# Antibody recognition of an NAD-dependent epimerase/dehydratase family protein

The target is an NAD-dependent epimerase/dehydratase family protein from Enterobacteriaceae.

Target sequence, possibly a single domain: MSQVLITGATGLVGGHLLRMLINTPQVSAIAAPTRRPLTDIVGVYNPHDPQLTDALAQVTDPVDIVFCCLGTTRSEAGSKDR

Starting antibody Fv, with heavy (HC) and light (LC) chains each numbered sequentially: VH: QVQLQESGPGLVKPSETLSLTCTVSGGSLSSIGYLWGWIRQPPGKGLEWIGSIQNRRWIYYNPSLKSRVTISVDTSKNQFSLKMNSMTAADTAVYYCARLNRYFPDDSPFDYDFYIDYWGQGTLVTVSS VL: QSALTQPPSVSGAPGQRVAISCTGSSANIGAGSAVHWYQQLPRTAPKLLIYGNTNRASGVPDRFSGSQSGTSASLVITGLQPEDEADYFCQSDVNNSAVLVFGTGTKVTVL

The predicted pose of the binder on its target:
């Protein structure tokens, strides 16, 4: 079971990926920090702040995988975030 | 595959609290795709949704019951629970636990609704002095 | 929040067609929420029959079909069989909010 962080979830690619992650059985938590609020989605934590770094700082649980949908996708080994 | 089993007392006295537990096998409560719900059916009558939970953060209650209902989850036991306060004879019903799945009509993650893809067998709860 | 309205009962002879209406409002079916259907055989738990207006659950025969239009939905059973004698409930979501509402239920009787 994996905790996933996704950035760029408001974009076309990020939104599609978010839907796919929700349907992925191995995913146990999703954090989707954004500059502006998302429409609420059950199971998706959406900290939001005009300064994205402040929204990211609200993600306090360890993250196993990161998707960056602001132009690229990358994966990152699990980390403790704070 | 996924199986849900209700457990708890079949008899509750008026004004007391009902406590039911649903044990899930063949699936994980930690998977974010699902909600876990309670539905009841008075004998010979229709279905009433009580509430649903995904994690401790997403909890939804029937507005008509919200004031006396608490749903909780214990992921370590793969169980979720219902507590309903101030029971009366009108609360006599078969109680079902259920798994709720998302229906997405399109590719958007924002456009969905929930349906029940698995039901427990149900447990009769009688409220009687 | 109001229940979805269904006829209390419908009946048909074996081999016939029956239809069950499910009438909602602008707050549920009319807001674009899909309609799902459950079959409850006597003295058993309900089971999923149709989800997302038209999709049959696994193992459901193709004589069961669903449709939705406006604020209403319909379940149609063709080639009615004695084992189809059951209660049928529709269900929708209120304003896509994870607040579920069931129909009043329809008893199908096979003559």
């Amino acid at each position: 079971m994996s905790q996933v962080l996704i950035t760029g979830a408001t974009g076309l690619v990020g939104g599609h990926l978010l839907r796919m992650l929700i349907n992925t059985p191995q995913v146990s938590a999703i954090a989707a920090p954004t500059r502006r609020p998302l429409t609420d989605i059950v199971g998706v934590y959406n900290p939001h702040d005009p300064q994205l770094t402040d929204a990211l700082a609200q993600v306090t649980d360890p993250v196993d995988i990161v998707f960056c949908c602001l132009g690229t996708t990358r994966s990152e080994a699990g980390s403790k975030d704070r | 595959q996924v199986q849900l089993q209700e457990s708890g007392p079949g008899l509750v006295k008026p004004s007391e609290t009902l406590s039911l537990t649903c044990t899930v096998s063949g699936g994980s409560l930690s998977s974010i795709g699902y909600l876990w719900g309670w539905i009841r059916q008075p004998p010979g009558k229709g279905l009433e949704w009580i509430g649903s939970i995904q994690n401790r953060r997403w909890i939804y209650y029937n507005p008509s019951l919200k004031s006396r209902v608490t749903i909780s989850v214990d992921t370590s036991k793969n169980q979720f629970s219902l507590k309903m306060n101030s029971m009366t004879a009108a609360d006599t019903a078969v109680y079902y636990c259920a798994r709720l799945n998302r229906y997405f009509p399109d590719d958007s993650p924002f456009d969905y609704d929930f349906y029940i893809d698995y039901w427990g067998q149900g447990t009769l709860v009688t409220v009687s002095s | 929040q109001s229940a979805l309205t269904q006829p209390p009962s419908v009946s048909g002879a074996p081999g016939q067609r029956v239809a069950i209406s499910c009438t909602g409002s602008s707050a549920n079916i009319g807001a674009g929420s899909a309609v799902h259907w459950y079959q409850q055989l006597p003295r058993t738990a309900p089971k999923l029959l149709i989800y997302g207006n038209t999709n049959r659950a696994s193992g459901v025969p193709d004589r069961f079909s669903g449709s939705q239009s406006g604020t209403s939905a319909s379940l149609v059973i063709t080639g009615l069989q004695p084992e189809d004698e059951a209660d049928y409930f529709c269900q929708s979501d209120v304003n896509n909010s994870a607040v579920l509402v069931f129909g009043t239920g329809t008893k199908v009787t096979v003559l």

All structures and all effects of sequence changes are computed predictions, not measurements.

## Trial 1: HC L35H/S108A

What HC L35H/S108A produces is much weaker predicted binding. In the starting design, which is the initial parent sequence, HC L35 in CDR-H1 rests against target V42, while HC S108 in CDR-H3 only grazes target R19. The variant cannot be placed reliably on the target. A polar histidine may be a poor neighbour for valine, but the two replacements cannot be judged separately. Neither is kept.

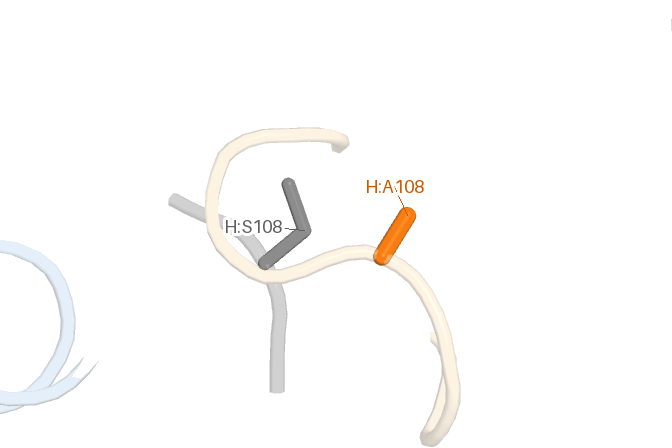
HC S108A laid onto the parent's pose, with the old side chain gray and the new one orange; target residues, blue in other close-ups, are too distant to be drawn. Throughout, dashed lines are the polar contacts of just the one model drawn; the text follows the consensus of the predictions, so the two can differ.

## Trial 2: HC F110H

Provided HC F110H is present, the binder's hold on the target is expected to loosen. HC F110, in CDR-H3, lies against target L38, T39 and I41, a largely nonpolar stretch of loop. With histidine, no dependable arrangement of the complex emerges. The smaller, more polar ring probably covers these side chains less well, and phenylalanine stays.

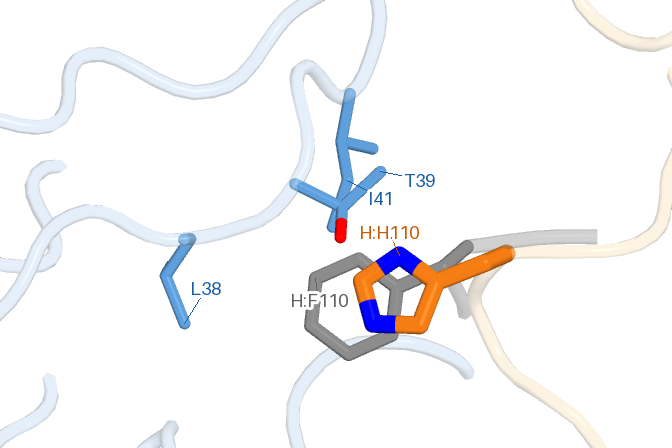
HC F110H with target L38, T39 and I41.

## Trial 3: HC L35Y

In our computational screen, HC L35Y is predicted to weaken binding greatly. The leucine that touches target V42 now changes alone, and that suffices to leave the binding geometry uncertain. A rigid phenol ring may be too bulky here, either beside the valine or within the antibody itself. The parent sequence is unchanged.

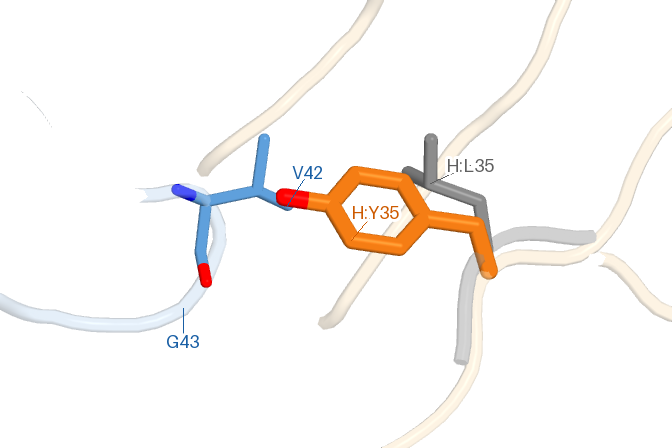
HC L35Y laid onto the parent's pose, with target V42 and G43.

## Trial 4: HC W58Y/R102L

What HC W58Y/R102L does to predicted binding is weaken it severely. HC W58 in CDR-H2 spans target V42, G43 and V44. HC R102 in CDR-H3 contacts target I22 and V42 and hydrogen-bonds to the latter's backbone. The variant finds no convincing placement. Tyrosine offers less surface than tryptophan, and a leucine side chain cannot donate a hydrogen bond, so either replacement could be responsible. Both are dropped.

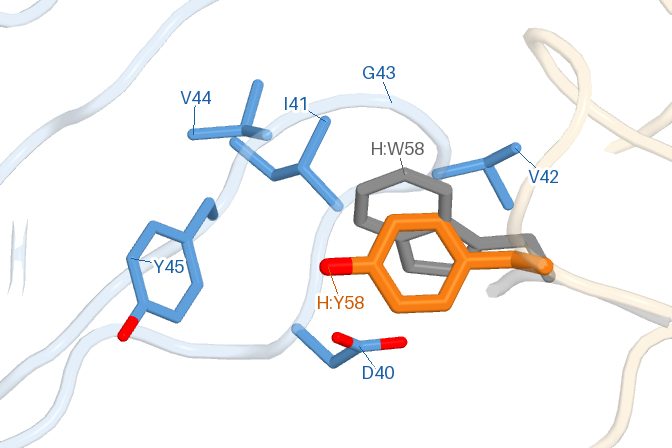
HC W58Y laid onto the parent's pose, with target D40 through Y45.

## Trial 5: HC L35Q/D106S

What HC L35Q/D106S produces, where the target is concerned, is far weaker modelled binding. Glutamine makes the position beside target V42 polar. Serine removes a negative charge from CDR-H3, where the backbone of HC D106 hydrogen-bonds to target R19. The new contacts cannot be assigned with confidence, and both replacements are discarded. Histidine, tyrosine and glutamine at HC 35 all accompany large losses, though only tyrosine is tested alone.

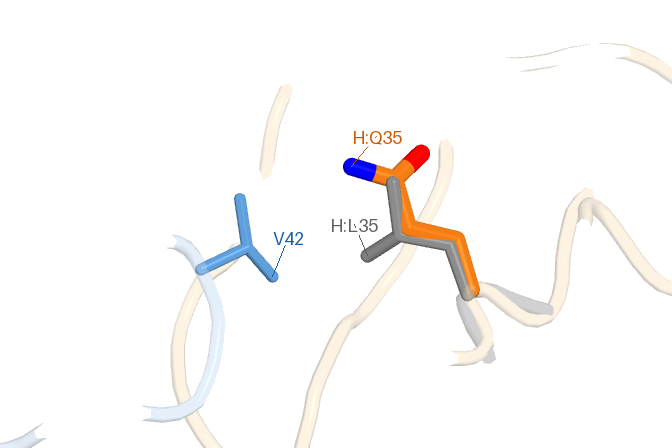
HC L35Q laid onto the parent's pose, with target V42.

## Trial 6: HC S30L

With HC S30L present, the binder's hold is predicted to tighten. The serine in CDR-H1 merely brushes target M1, V27 and S28, whereas leucine settles against target M1. A longer aliphatic side chain suits methionine, and the added nonpolar contact plausibly explains the gain, even though HC Q54 loses touch with target V42. This variant becomes the parent sequence.

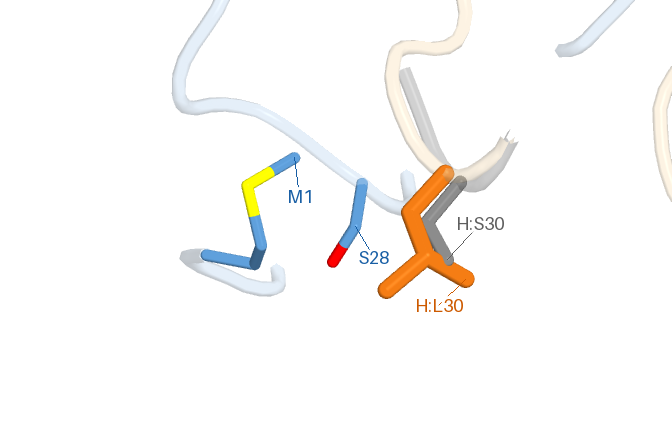
HC S30L with target M1 and S28.

## Trial 7: HC G33R

In our computational screen, HC G33R is predicted to leave binding about the same. The CDR-H1 glycine scarcely reaches target I22, while arginine extends to lie against target N23. The position evidently has room for a long side chain, but the contact may only repay the cost of restraining it. Glycine is retained.

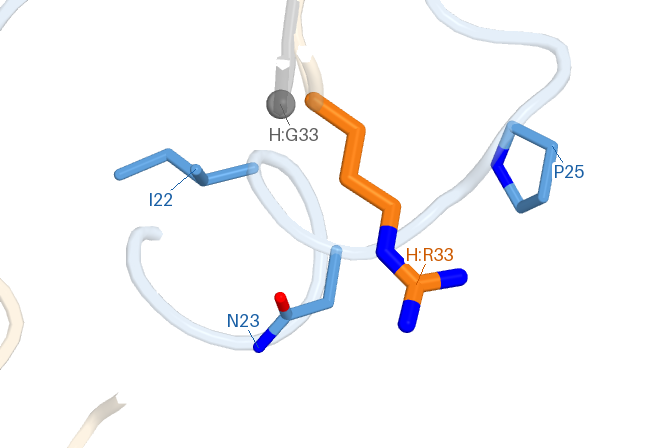
HC G33R with target I22, N23 and P25.

## Trial 8: HC W58F

What HC W58F does to computed binding is weaken it sharply. Tryptophan covers the target loop from V42 to V44, and with phenylalanine the complex has no well-defined geometry. Because target G43 lacks a side chain, a broad indole can lie close to the backbone there, and a smaller ring probably cannot cover the same stretch. The parent sequence keeps tryptophan.

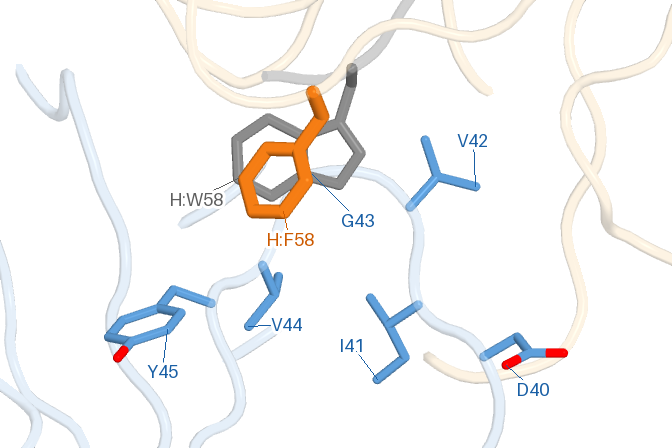
HC W58F with target D40 through Y45.

## Trial 9: HC I32Y

What HC I32Y produces is a large drop in predicted affinity. HC I32 in CDR-H1 nestles among target I22, V27, S28, A29 and I30, and its backbone hydrogen-bonds to that of target V27. The tyrosine variant has no trustworthy placement. This mostly nonpolar niche appears sized for a compact, branched side chain, and a ring could force the backbones apart. Isoleucine stays.

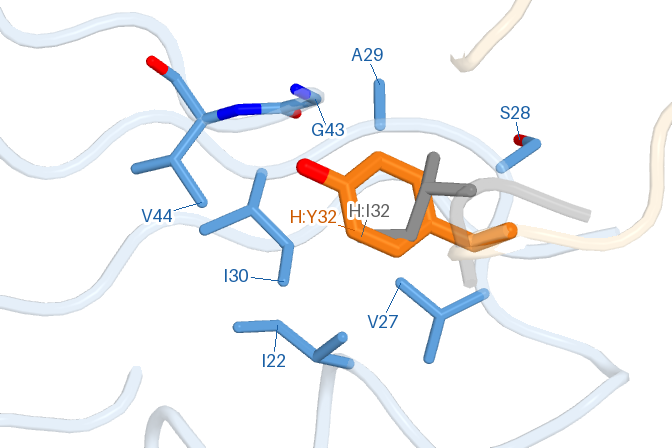
HC I32Y laid onto the parent's pose, with target I22, V27 through I30, G43 and V44.

## Trial 10: HC S31R/Y112H

Provided HC S31R/Y112H is present, the binder's hold is expected to tighten. In CDR-H1, arginine trades serine's hydrogen bond to the backbone of target P25 for packing against that residue. In CDR-H3, histidine preserves tyrosine's contact with target I41 and its hydrogen bond to the backbone of target V42, and now also presses against that valine.

Nearby contacts shift. HC Q54 meets target G43 and hydrogen-bonds to its backbone, and HC W58 reaches target Y45, while HC L35, W58 and R102 stop packing against target V42. The smaller histidine may let the target loop settle differently, but neither replacement can take sole credit. Both enter the parent sequence.

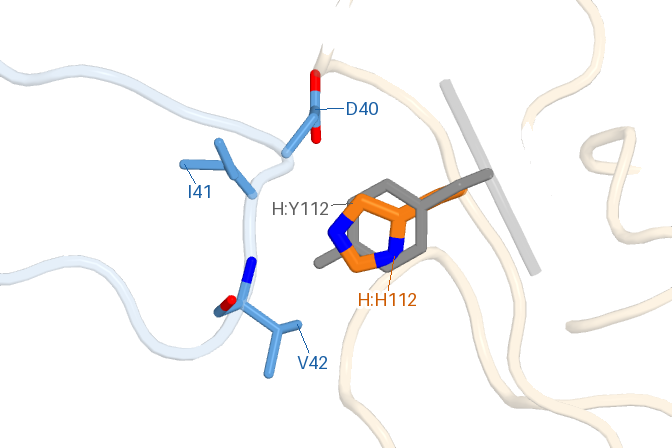
HC Y112H with target D40, I41 and V42.

## Trial 11: HC F114I

In our computational screen, HC F114I is predicted to weaken binding drastically. HC F114 in CDR-H3 sits against target V42, and the isoleucine variant yields no reliable complex. Both side chains are hydrophobic, so the ring's reach or flat shape probably matters, whether for meeting the valine or for supporting CDR-H3. The replacement is rejected.

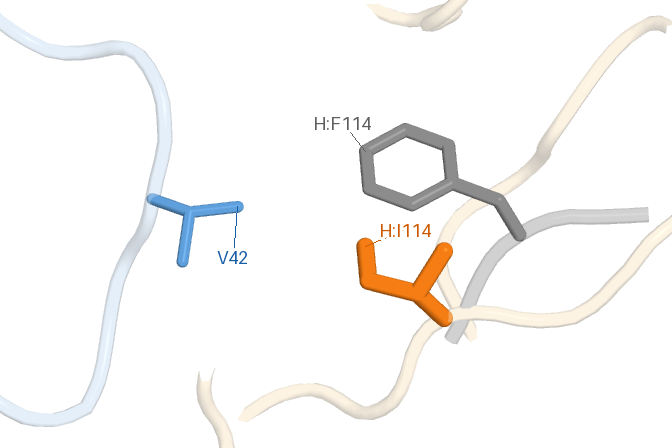
HC F114I with target V42.

## Trial 12: HC Y60F

What HC Y60F does to predicted binding is weaken it. Either ring at this CDR-H2 position touches target V42, so the direct contact does not explain the result. Elsewhere, hydrogen bonds from HC Q54 to target G43 and from the HC S108 backbone to target R19 disappear, while HC L35 and W58 regain target V42 and HC I32 meets target G43. The hydroxyl may help indirectly to align the interface, and tyrosine is kept.

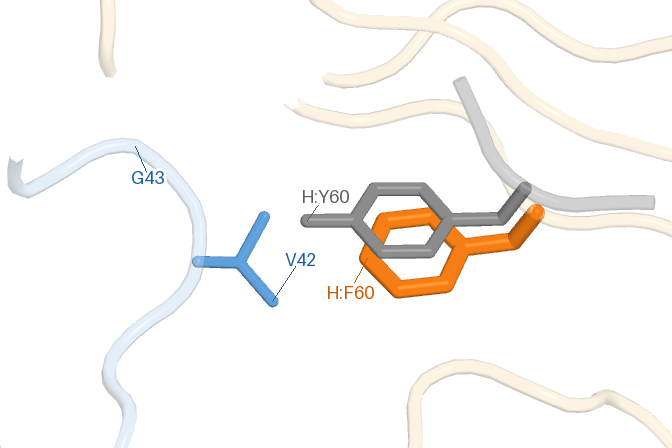
HC Y60F with target V42 and G43.

## Trial 13: HC F104S

What HC F104S produces is much weaker computed binding. In the parent sequence, this CDR-H3 ring leans on R19 and I22 of the target helix, whereas serine makes no lasting contact. HC I32 also loses target V27 and A29, along with its backbone hydrogen bond. Some packing is gained, such as HC F110 against target L18, but apparently too little to offset uncovering the helix's nonpolar surface. Phenylalanine remains.

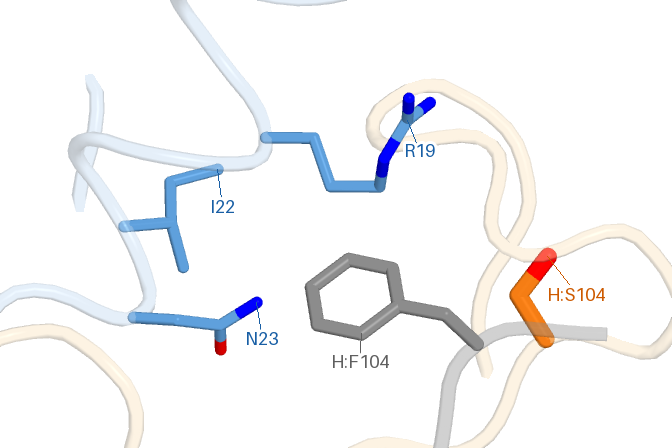
HC F104S with target R19, I22 and N23.

## Trial 14: HC R31P

With HC R31P in place, the binder's hold is predicted to tighten. Arginine contacts target P25, and proline keeps that contact while adding target M1. Its compact nonpolar ring suits both partners, and its restricted backbone may steady CDR-H1 next to HC I32. Proline is carried into the parent sequence.

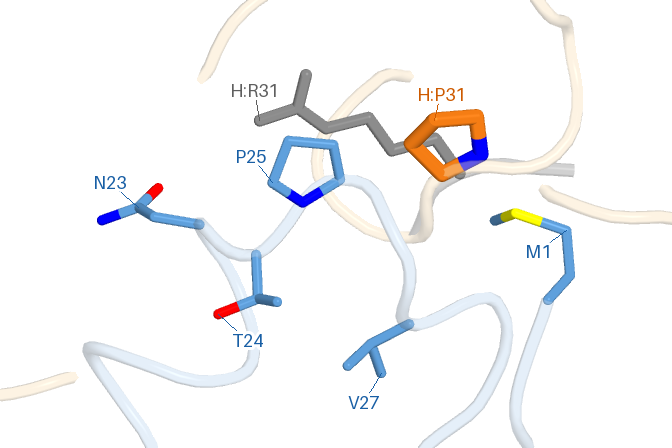
HC R31P with target M1, N23, T24, P25 and V27.

## Trial 15: HC P31L

In our computational screen, HC P31L is predicted to weaken binding greatly. Proline lies against target M1 and P25, but with leucine the antibody's position on the target becomes uncertain. Hydrophobicity alone therefore seems not to explain proline's advantage. Since serine and arginine both allow a defined complex, leucine's branched bulk may be a problem beyond any loss of rigidity. Proline stays.

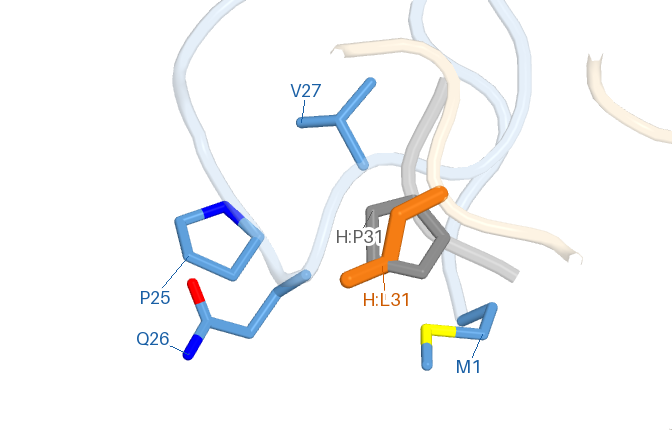
HC P31L with target M1, P25, Q26 and V27.

## Trial 16: HC R102H

What HC R102H does to modelled binding is weaken it severely. Histidine still touches target I22 but lacks arginine's hydrogen bond to the backbone of target V42, probably because it is too short. HC P109 shifts from target L18 and R19 toward target H16, and HC Y60 takes over from HC Q54 in bonding to target G43. The arginine seems to help keep CDR-H3 in register, and it is retained.

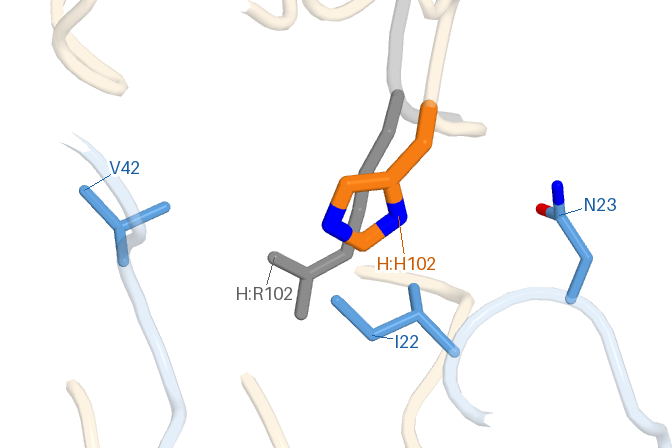
HC R102H with target I22, N23 and V42.

## Trial 17: HC P31R/G33R

When HC P31R/G33R is present, the binder's hold is expected to loosen. Both arginines hydrogen-bond to target N23, with HC R31 engaging its backbone. However, HC 31 no longer touches target M1, and HC I32 loses target V27 and A29, including the backbone hydrogen bond. The new polar contacts apparently do not repay those losses. Trials 7 and 14 suggest that removing proline is the main cost, though the replacements may interact. Neither is adopted.

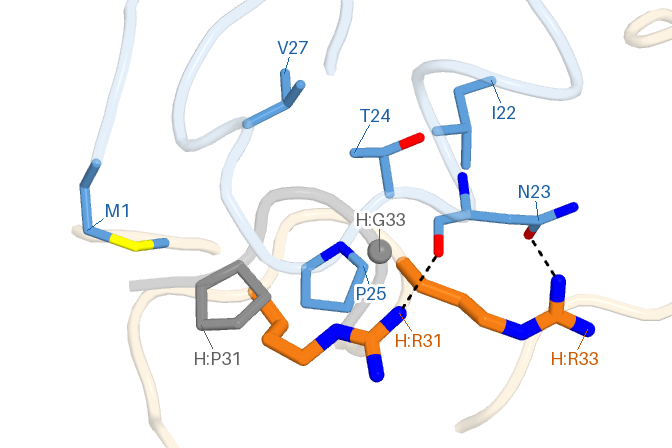
HC P31R/G33R with target M1, I22 through P25, and V27.

## Trial 18: HC Q54E/S108F

What HC Q54E/S108F produces is far weaker predicted binding. HC Q54 in CDR-H2 hydrogen-bonds to the backbone of target G43, and the backbone of HC S108 bonds to target R19. The variant gives no credible binding geometry. Glutamate lacks glutamine's hydrogen-bond donor and adds a charge, while phenylalanine could crowd CDR-H3. These effects cannot be separated, and the parent sequence stands.

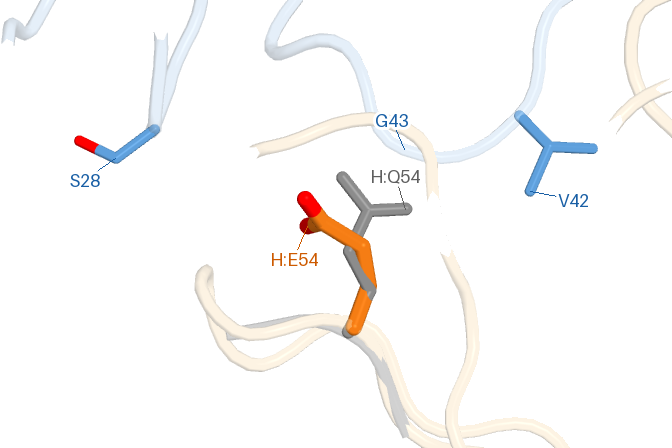
HC Q54E laid onto the parent's pose, with target S28, V42 and G43.

## The resulting design

The best design comes from trial 14 and carries HC S30L/S31P/Y112H relative to the start. It is predicted to bind far better than the starting design, with moderate confidence in the modelled interface.

Final sequence: VH: QVQLQESGPGLVKPSETLSLTCTVSGGSLLPIGYLWGWIRQPPGKGLEWIGSIQNRRWIYYNPSLKSRVTISVDTSKNQFSLKMNSMTAADTAVYYCARLNRYFPDDSPFDHDFYIDYWGQGTLVTVSS VL: QSALTQPPSVSGAPGQRVAISCTGSSANIGAGSAVHWYQQLPRTAPKLLIYGNTNRASGVPDRFSGSQSGTSASLVITGLQPEDEADYFCQSDVNNSAVLVFGTGTKVTVL

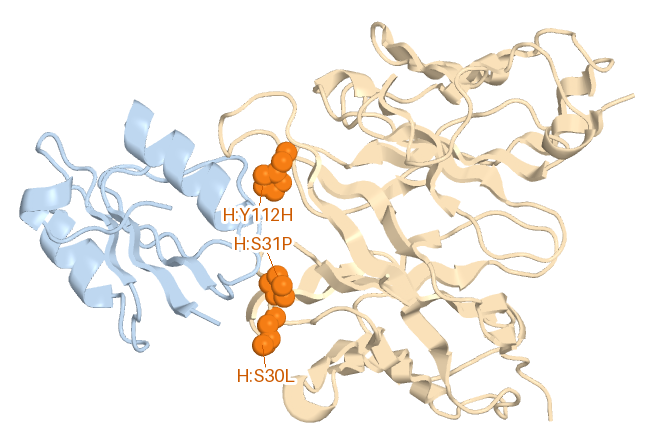
The whole final complex, with the target pale blue, the binder pale orange and the side chains of HC S30L/S31P/Y112H as orange spheres.

## What this target wants from a binder

The predictions favor an interface carried by the heavy chain, with the light chain contributing through LC A98 against target V42. In CDR-H1, they favor nonpolar side chains of particular shapes: HC L30 against target M1, HC P31 against target M1 and P25, and HC I32 in the niche around target I22 and V27, with its backbone hydrogen bond intact.

Along the target loop from L38 to Y45, the preference is for aromatic surface from HC W58, Y60, F110 and F114, together with side chains that hydrogen-bond to the loop's backbone. HC R102, Q54 and H112 fill that role, although only HC 102 is tested alone. On the target helix, the models favor the ring of HC F104 near target R19, with HC P109 packed alongside and the CDR-H3 backbone bonding to that arginine.

The predictions argue against shrinking HC W58, F104 or R102, removing the ring at HC 114 or the hydroxyl at HC 60, and placing histidine at HC 110, leucine at HC 31 or tyrosine at HC 32 or 35. Extra contacts with target N23 bring no predicted gain. Nonpolar contact added at the edge of the interface is favored when it leaves the existing backbone hydrogen bonds in place.